# Fitting a nanobody to the helices of an eL8/eL30 family protein

An arginine stands on one helix of this target, its long, positively charged side chain beside a hydrophobic patch of leucine and phenylalanine. The target is a ribosomal protein eL8/eL30/eS12/Gadd45 domain-containing protein, and the binder is a nanobody of 119 residues. Every structure and outcome here is a computed prediction, untested by experiment.

Target sequence: MSIDQILNFLGLAMRAGKVKTGESVIVNEIKKGNLKLVIVANDASDNTAKLITDKCKSYKVPFRKFGNRNELGIALGKGERVNVGITDPGFAKKLLSMIDEYHKE

Starting nanobody: QVQLQESGGGLVQAGGSLRLSCAASGFLVSSNLMGWYRQAPGKEREFVAAILPDGSTIYADSVKGRFTISRDNAKNTVYLQMNSLKPEDTAVYYCAANLFRGRRYFDYWGQGTQVTVSS

The two are predicted to dock like this:
Amino acid sequence: MSIDQILNFLGLAMRAGKVKTGESVIVNEIKKGNLKLVIVANDASDNTAKLITDKCKSYKVPFRKFGNRNELGIALGKGERVNVGITDPGFAKKLLSMIDEYHKE
Amino acid sequence: QVQLQESGGGLVQAGGSLRLSCAASGFLVSSNLMGWYRQAPGKEREFVAAILPDGSTIYADSVKGRFTISRDNAKNTVYLQMNSLKPEDTAVYYCAANLFRGRRYFDYWGQGTQVTVSS
């Protein structure tokens, strides 16, 4: 499993309308129960990473650290992004599987 | 050069079936994310189905259980088998390839094939 394959799949999720981004948007969507996975960039600030992961824990939303802000932004066709939320269970399940396989290597 | 050519569209009665084909050249369908999208008149283009290099598939909720994406690597062709068609499936269907190489994003689309489902 390569990083390019994971980023391509993230881009697919974006085109399918299944992605949210932006710290305040992500926090709000976590509270609403609309996110099935949250990705936090490895180079997110300690404050941002703690805020998002604490909210995910509180609301029982799976989260993973993956990529950096430039890579996530390019995959979404956006500027730099430090957090990405997935709204669809199927996309989230597949993306989780891909990230976990990548991290074992 | 990368090219995608859709075929297999047409007029079909509700409850019927169609199989769309997408012949690719300039890259291997087996090594890249391949997808189907559709656009009905006056609506935004929407995701239908995708097949990943590892062979796994993902579907929009509206087509799960009715549509099947597959590929034939020897023919470098992707298929969309559409069963139990409904009038709301009426749209132009597009094949797409998503190539993410060297921090560059390449998005290739076919010209589309019309599917019309009559009641």
């Amino acid at each position: 499993m390569s990083i390019d394959q994971i980023l391509n799949f993230l881009g697919l999720a974006m085109r399918a309308g299944k992605v949210k981004t932006g710290e305040s948007v992500i926090v709000n969507e976590i509270k609403k129960g609309n996110l099935k996975l949250v990705i936090v960039a490895n180079d997110a600030s300690d404050n941002t990473a703690k805020l998002i992961t604490d909210k995910c824990k509180s609301y029982k939303v799976p989260f993973r650290k993956f990529g950096n802000r430039n890579e996530l932004g390019i995959a979404l066709g956006k500027g730099e992004r430090v957090n990405v939320g997935i709204t669809d269970p199927g996309f989230a399940k597949k993306l989780l599987s891909m990230i976990d396989e990548y991290h074992k290597e | 050069q990368v090219q995608l050519q859709e075929s297999g569209g047409g007029l079909v009665q509700a409850g019927g079936s169609l199989r769309l084909s997408c012949a690719a050249s300039g890259f291997l369908v087996s090594s890249n994310l391949m997808g189907w999208y559709r656009q009905a008149p006056g609506k935004e283009r929407e995701f239908v189905a995708a097949i990943l290099p590892d062979g796994s598939t993902i579907y929009a909720d509206s087509v799960k259980g009715r549509f099947t994406i597959s590929r034939d690597n020897a023919k470098n062709t992707v298929y969309l088998q559409m069963n139990s068609l409904k009038p709301e499936d009426t749209a132009v269907y597009y094949c797409a390839a998503n190539l993410f190489r060297g921090r560059r994003y390449f998005d290739y689309w076919g010209q589309g094939t019309q599917v019309t489902v009559s009641s």

Residues are numbered sequentially along each chain, without an antibody numbering scheme. The nanobody meets the target with its framework and its three binding loops, CDR1, CDR2 and CDR3. Each step makes one replacement in the best design so far.

## CDR3 at the rim of the site

The first step changes the binder's Arg103, which only grazes the target's Glu71 and Ile74, to Met. Which way does predicted binding move? Downward, so Arg103 stays. The variant cannot be placed on the target with confidence, which leaves its contacts unknown. One plausible reason for the loss is that methionine gives up a positive charge near the acidic Glu71.

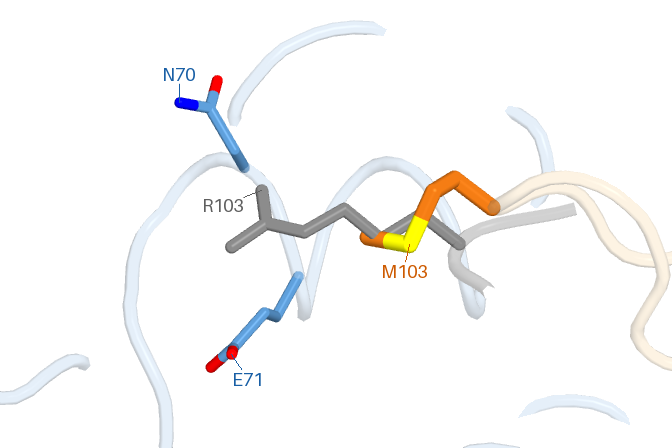
Arg103 to Met, with the old side chain in gray, the new one in orange, and the target's Asn70 and Glu71 in blue. Throughout, dashed lines are the polar contacts of just the one model drawn; the text follows the consensus of the predictions, so the two can differ.

Next door, the binder's Gly102 brushes the target's Asp4. Glycine allows turns that other residues find difficult, so should we worry that Gly102 to Asn might wreck binding? No, the prediction is about the same. Asparagine has equally little contact with Asp4, suggesting that it finds room but no useful partner. Glycine is retained.

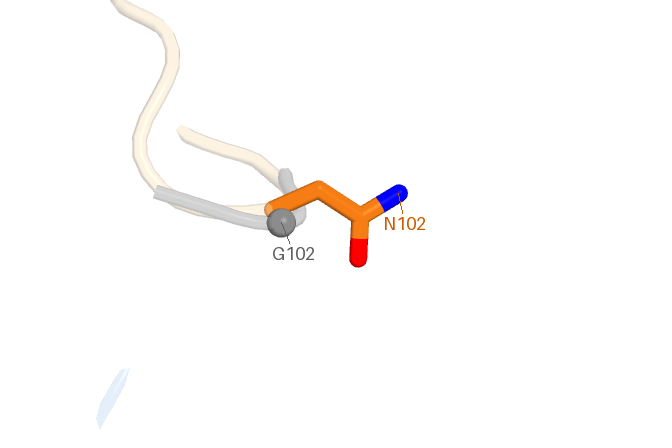
Gly102 to Asn, with no target residue near enough to be drawn.

The binder's Leu99 makes only glancing contact with the target's Asn8. Does Leu99 to Thr compromise predicted binding? No, it is an improvement, and Thr99 is carried forward. Threonine touches Asn8 just as lightly, so the contacts do not explain the gain. Perhaps a small polar side chain suits a position where leucine buries little against the target.

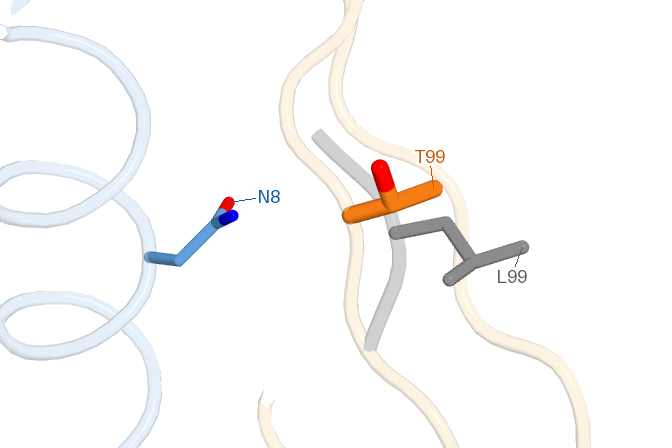
Leu99 to Thr beside the target's Asn8.

## CDR1 and CDR2 around the target's Phe9

Leu33 to Met alters a CDR1 residue that rests against the target's Asn8, Phe9 and Leu12. If we need a binder at least as good as the best design so far, does this variant clear the bar? Yes, it is predicted to match it, though without a gain Leu33 stays. Methionine covers the same residues, as might be expected of another flexible hydrophobic side chain. Elsewhere, the binder's Phe100 gains packing against the target's Asn8, and its Arg103 a hydrogen bond to the target's Asn70, with no net benefit.

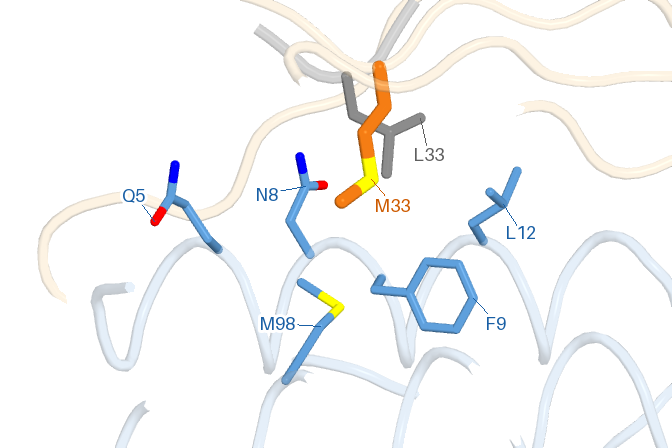
Leu33 to Met among the target's Gln5, Asn8, Phe9, Leu12 and Met98.

In CDR2, Leu52 lies against the target's Phe9, Lys94 and Met98. Would you say that Leu52 to Asp raises predicted binding? It does not; it lowers it sharply, and leucine is kept. Aspartate forms a salt bridge with Lys94, but the packing is gone. The new ion pair probably cannot repay both the lost hydrophobic contact and the cost of drawing a charge away from water.

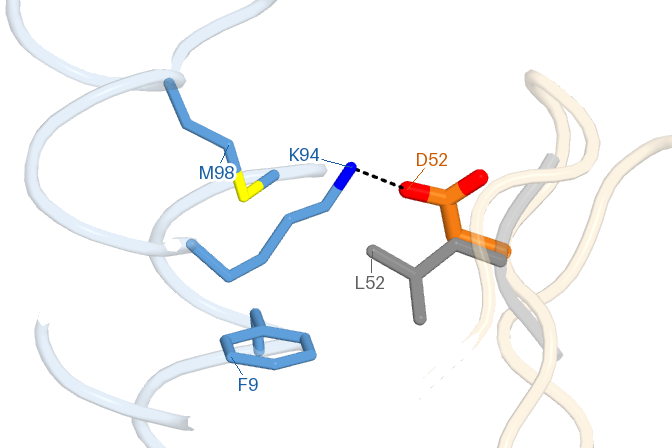
Leu52 to Asp with the target's Phe9, Lys94 and Met98.

## CDR3 along the helix bearing Asn8 and Arg15

The binder's Thr99 just reaches the target's Asn8. In which direction does predicted binding move with Thr99 to Ser? Neither; it stays flat, and threonine remains. Serine makes the same faint contact. It keeps the hydroxyl and lacks only a methyl group, which apparently contributes little here.

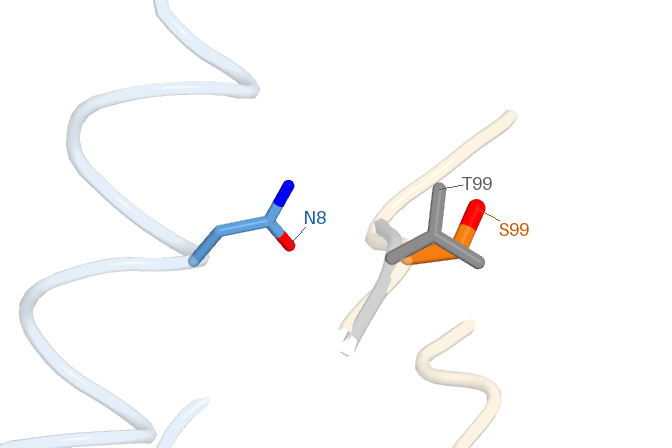
Thr99 to Ser beside the target's Asn8.

The binder's Phe100 sits against the target's Asp4, Leu7 and Ile74, while its backbone forms a hydrogen bond to Asn8. Is there reason to fear that Phe100 to Trp ruins binding? No, it seems to leave modelled binding alone, and Phe100 stays. Tryptophan preserves those contacts and spreads onto the target's Asn8, Glu71 and Ala75. This spot appears to accept a larger ring without rewarding the extra coverage.

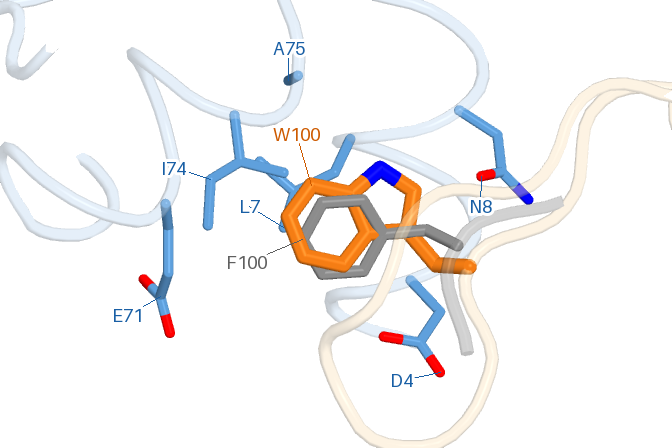
Phe100 to Trp among the target's Asp4, Leu7, Asn8, Glu71, Ile74 and Ala75.

The binder's Asn98 leans on the target's Arg15, the arginine beside the hydrophobic patch, and forms a hydrogen bond with it. Does Asn98 to His compromise binding relative to the best design so far? No, it is a large predicted improvement, and His98 is carried forward with Thr99.

Histidine still lies against Arg15, but its hydrogen bond now runs from its backbone to the target's Asn8. The surroundings adjust too. The binder's Phe100 trades its hydrogen bond to Asn8 for packing, its Arg103 settles against the target's Glu71, and its Tyr105 bonds to the backbone of the target's Leu7. The binder's Tyr37 and Tyr105 both lose hydrogen bonds to Arg15. A compact ring may fit well against arginine's flat charged group and help seat the loop, although no single contact can be credited.

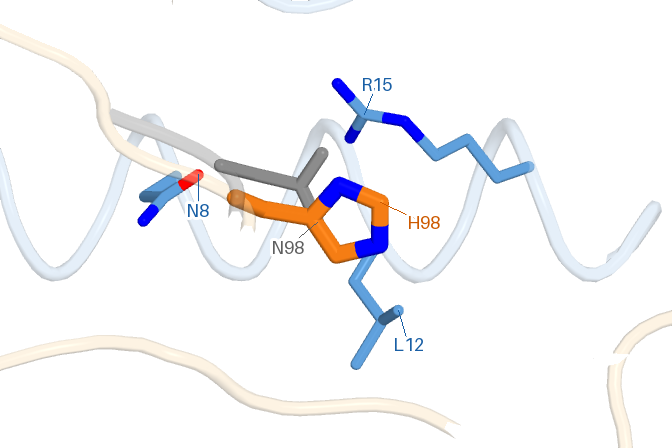
Asn98 to His with the target's Asn8, Leu12 and Arg15.

In this design, the binder's Asp107 forms a salt bridge with the target's Arg15. Does an Asp107 to Ala variant measure up to the best design so far? No, it is predicted to fall far short, so Asp107 stays. Alanine has no lasting contact with the target. Other contacts come and go, including the loss of packing between the binder's Tyr37 and Arg15. The likeliest reading is that Arg15, with the binder close around it, benefits from a nearby negative charge.

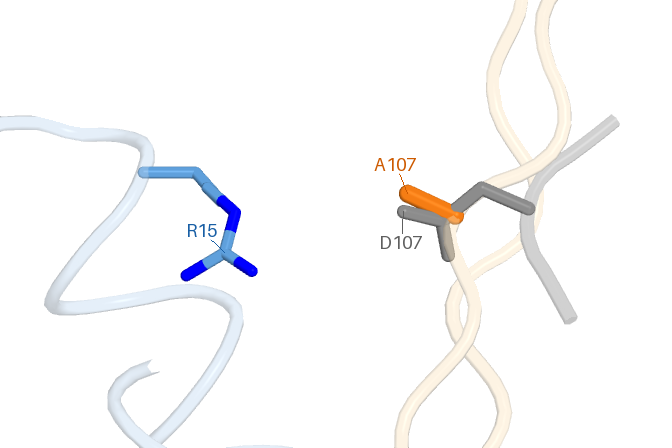
Asp107 to Ala and the target's Arg15.

The binder's Phe100 now rests on the target's Asp4, Leu7, Asn8 and Ile74. Does Phe100 to Tyr raise predicted binding? It does not; binding is flat, and phenylalanine is retained. Tyrosine adds contact with the target's Ala75 and a hydrogen bond to the backbone of Glu71. Meanwhile, the binder's His98 loses its packing against the target's Arg15, and its Tyr105 changes partners. These shifts may cancel, or the new hydrogen bond may be worth little more than one to water.

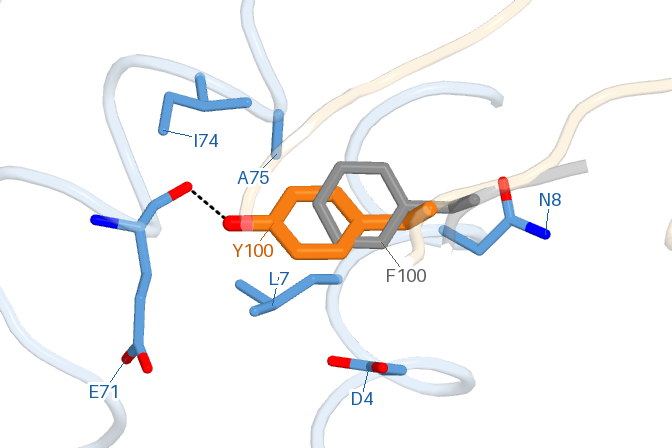
Phe100 to Tyr among the target's Asp4, Leu7, Asn8, Glu71, Ile74 and Ala75.

## The surface over the target's Leu12

Ala50, in CDR2, puts its methyl group against the target's Leu12. Where does predicted binding go with Ala50 to Gln? Steeply downward, and alanine stays. No reliable bound arrangement emerges, so the reason has to be inferred from the earlier structure: a longer, polar side chain probably has too little room against this hydrophobic surface.

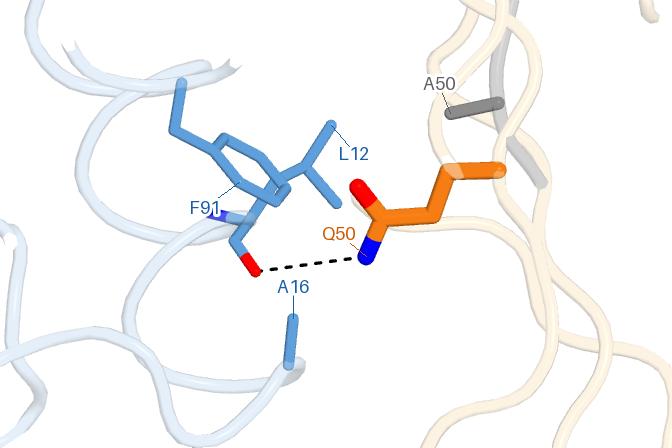
Ala50 to Gln with the target's Leu12, Ala16 and Phe91.

Ala50 to Lys replaces the same methyl group over the target's Leu12 with a flexible chain ending in a positive charge. Should we be worried about binding? Yes, it is predicted to worsen greatly, and Ala50 is kept. This variant also lacks a trustworthy placement. Glutamine and lysine are both long and both have polar tips, so these steps cannot separate crowding from the cost of burying a polar group.

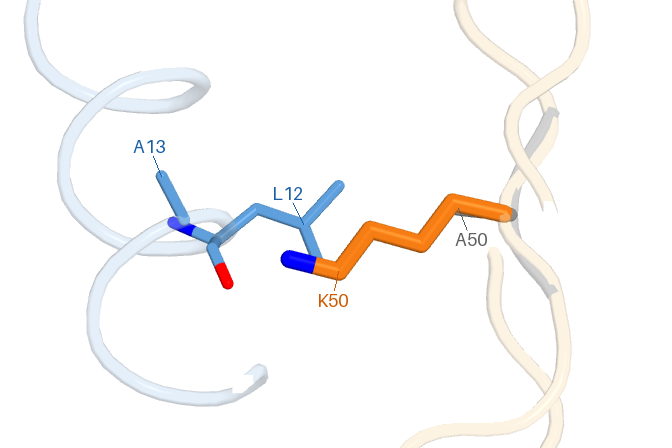
Ala50 to Lys, laid onto the earlier design's pose, with the target's Leu12 and Ala13.

The binder's Leu33 spans the target's Asn8, Phe9 and Leu12. Does Leu33 to Val compromise predicted binding? Yes, it does, and leucine remains. Valine holds on to Asn8 and Leu12 but loses Phe9, while contacts made by the binder's Arg103 and Tyr105 also shift. Since methionine is tolerated here and the shorter valine fares worse, reach seems to matter as well as hydrophobicity.

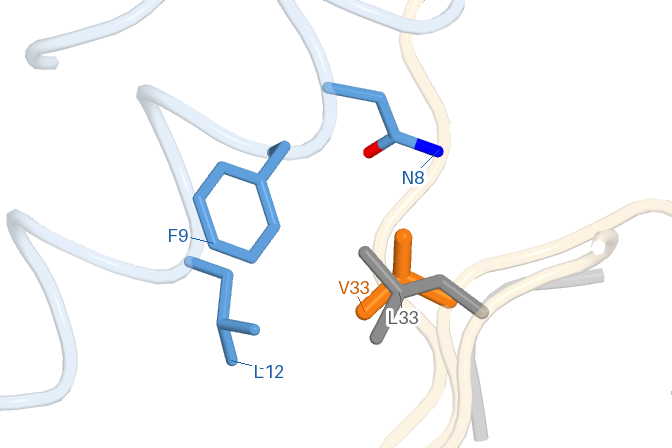
Leu33 to Val with the target's Asn8, Phe9 and Leu12.

## CDR3 between the target's Arg15 and Asp4

The binder's His98 lies against the target's Arg15 and bonds through its backbone to Asn8. If the best design so far sets the bar, does His98 to Tyr clear it? No, the prediction falls well below it, and histidine stays. Tyrosine keeps both contacts and adds the target's Leu12. However, the binder's Arg103 loses its packing and salt bridge with the target's Glu71, and its Tyr105 loses the bond to the target's Leu7. The larger ring may push the rest of the loop out of place.

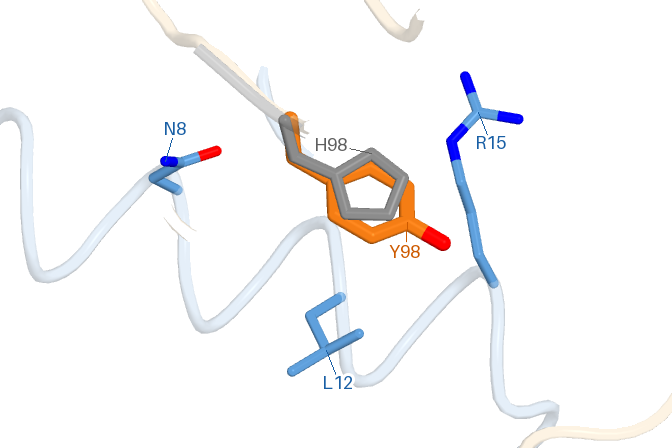
His98 to Tyr with the target's Asn8, Leu12 and Arg15.

The binder's Thr99 still skims the target's Asn8, but now has histidine as its neighbor. Does Thr99 to Ser raise binding in this setting? It does not; predicted binding is level, and Thr99 is kept. Serine's contact is just as slight, and gains and losses elsewhere appear to balance. In both settings, either small hydroxyl-bearing residue serves about equally well.

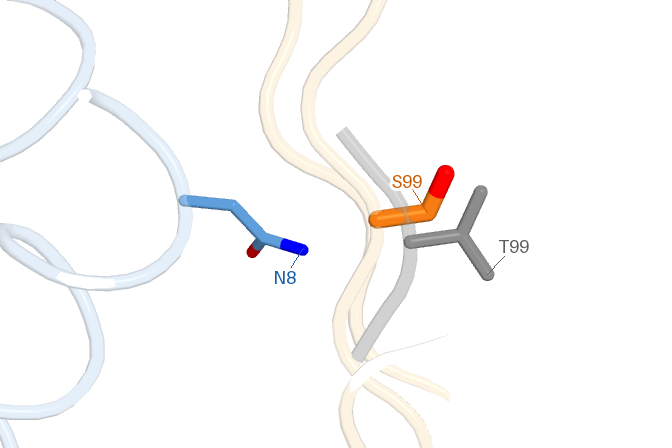
Thr99 to Ser next to the target's Asn8.

His98 to Trp puts a double ring where the binder's histidine meets the target's Arg15 and Asn8. Which way does predicted binding move? Far downward, so His98 remains. Like tyrosine, tryptophan keeps those contacts and reaches the target's Leu12. The binder's Ala50 loses touch with Leu12, and its Tyr105 exchanges hydrogen bonds to the backbone of the target's Leu7 and Gly11 for one to Arg15. Excess bulk would explain both results. All three rings come with the backbone bond to Asn8, so that bond alone cannot account for histidine's advantage.

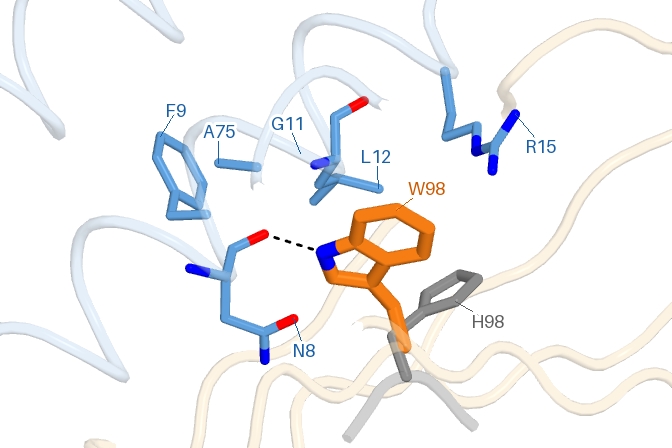
His98 to Trp among the target's Asn8, Phe9, Gly11, Leu12, Arg15 and Ala75.

The binder's Arg101 has only marginal contact with the target's Asp4. Need we worry that Arg101 to Lys spoils binding? No, the computed outcome is about the same, and arginine stays. Lysine keeps the positive charge and the marginal contact, so the exact shape of this side chain probably matters little.

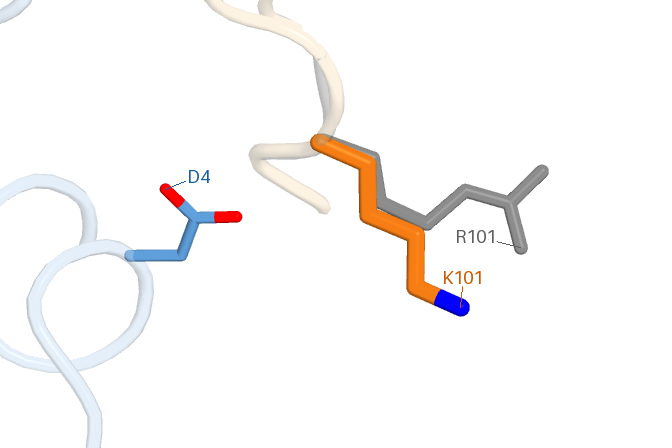
Arg101 to Lys near the target's Asp4.

## CDR2 against the target's Phe9 and Phe91

The binder's Ile58 nestles against the target's Phe9 and Phe91. Does Ile58 to Phe weaken predicted binding? No, it improves it, and Phe58 is carried forward. The ring keeps both partners and extends to the target's Lys94. Elsewhere, the binder's Tyr37 regains its hydrogen bond to the target's Arg15, its Asp61 gains a salt bridge with the target's Lys18, and its Tyr105 gives up contacts along the first helix. A broad aromatic face plausibly covers the two target rings and the lysine's hydrocarbon stem more fully, though the other shifts may contribute.

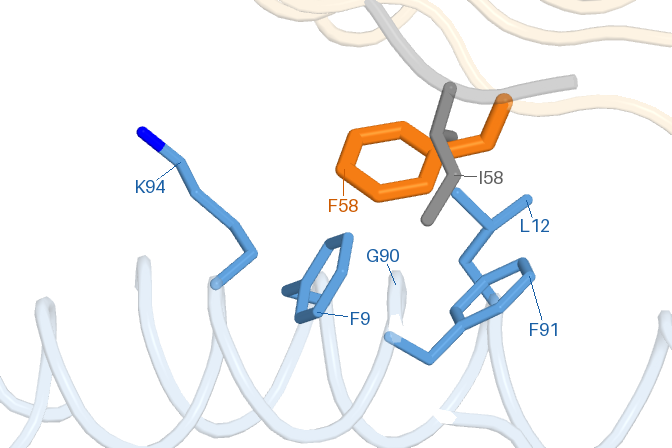
Ile58 to Phe among the target's Phe9, Leu12, Gly90, Phe91 and Lys94.

Phe58 to Glu places an acid where the binder's ring touches the target's Phe9, Phe91 and Lys94. Is this variant at least as good as the best design so far? No, it is predicted to fall short, and Phe58 stays. Glutamate still touches both phenylalanines, but it makes no salt bridge with Lys94 and sits near the target's negatively charged Asp88. At the target's Arg15, the binder loses the Tyr37 hydrogen bond and regains Tyr105 packing and the Asp107 salt bridge. Charge repulsion and a poorer hydrophobic match probably outweigh those gains.

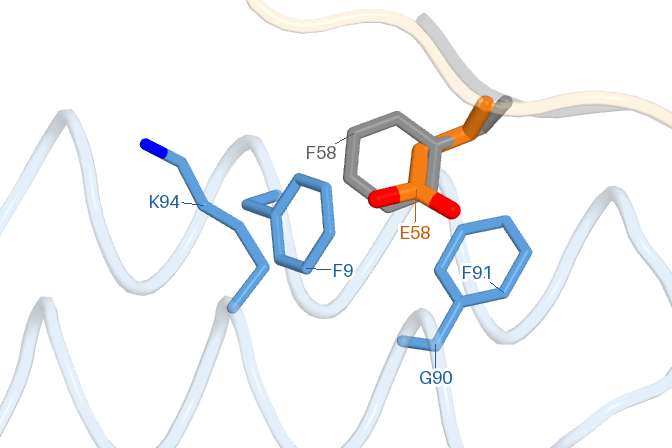
Phe58 to Glu with the target's Phe9, Gly90, Phe91 and Lys94.

## The whole interface

The best design overall carries Ile58 to Phe, Asn98 to His and Leu99 to Thr. It is predicted to bind far better than the starting nanobody, and its interface is modelled with confidence.

Final nanobody: QVQLQESGGGLVQAGGSLRLSCAASGFLVSSNLMGWYRQAPGKEREFVAAILPDGSTFYADSVKGRFTISRDNAKNTVYLQMNSLKPEDTAVYYCAAHTFRGRRYFDYWGQGTQVTVSS

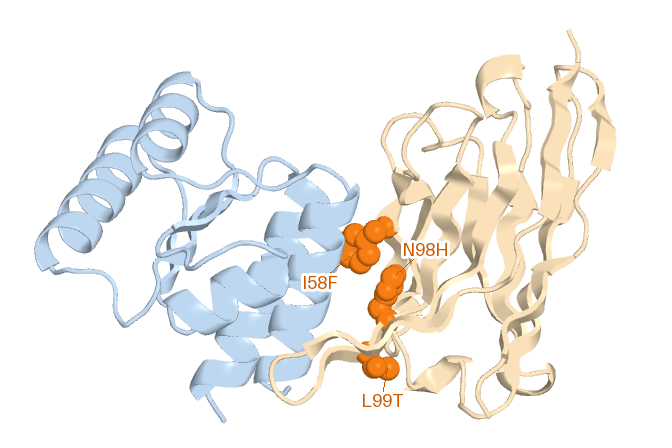
The final complex, with the target in pale blue, the binder in pale orange, and the side chains that differ from the start as orange spheres.

So what does this target want from a binder? Over its Phe9, Leu12 and Phe91, the predictions favor hydrophobic side chains of well-matched size: leucine or methionine at binder position 33, alanine at 50, leucine at 52 and phenylalanine at 58. The binder's Phe47 also covers this patch, and its Asp54 and Ser56 make polar contacts with the target's Lys94, although no step tests those three.

Around the target's Arg15, the predictions favor the compact ring of histidine at binder position 98 and aspartate at 107, even though the latter's salt bridge does not appear in every model. A small polar residue suits position 99, any of phenylalanine, tyrosine or tryptophan serves at 100, and arginine is preferred to methionine at 103, near the target's Glu71. Binder positions 101 and 102 tolerate the replacements tried.

The predictions argue against long polar side chains at binder position 50, acids at 52 or 58, a shorter side chain at 33, rings larger than histidine at 98, and removing the charge at 103 or 107. They favor preserving the fit over the hydrophobic patch and around the target's Arg15 ahead of adding a hydrogen bond or salt bridge at its expense.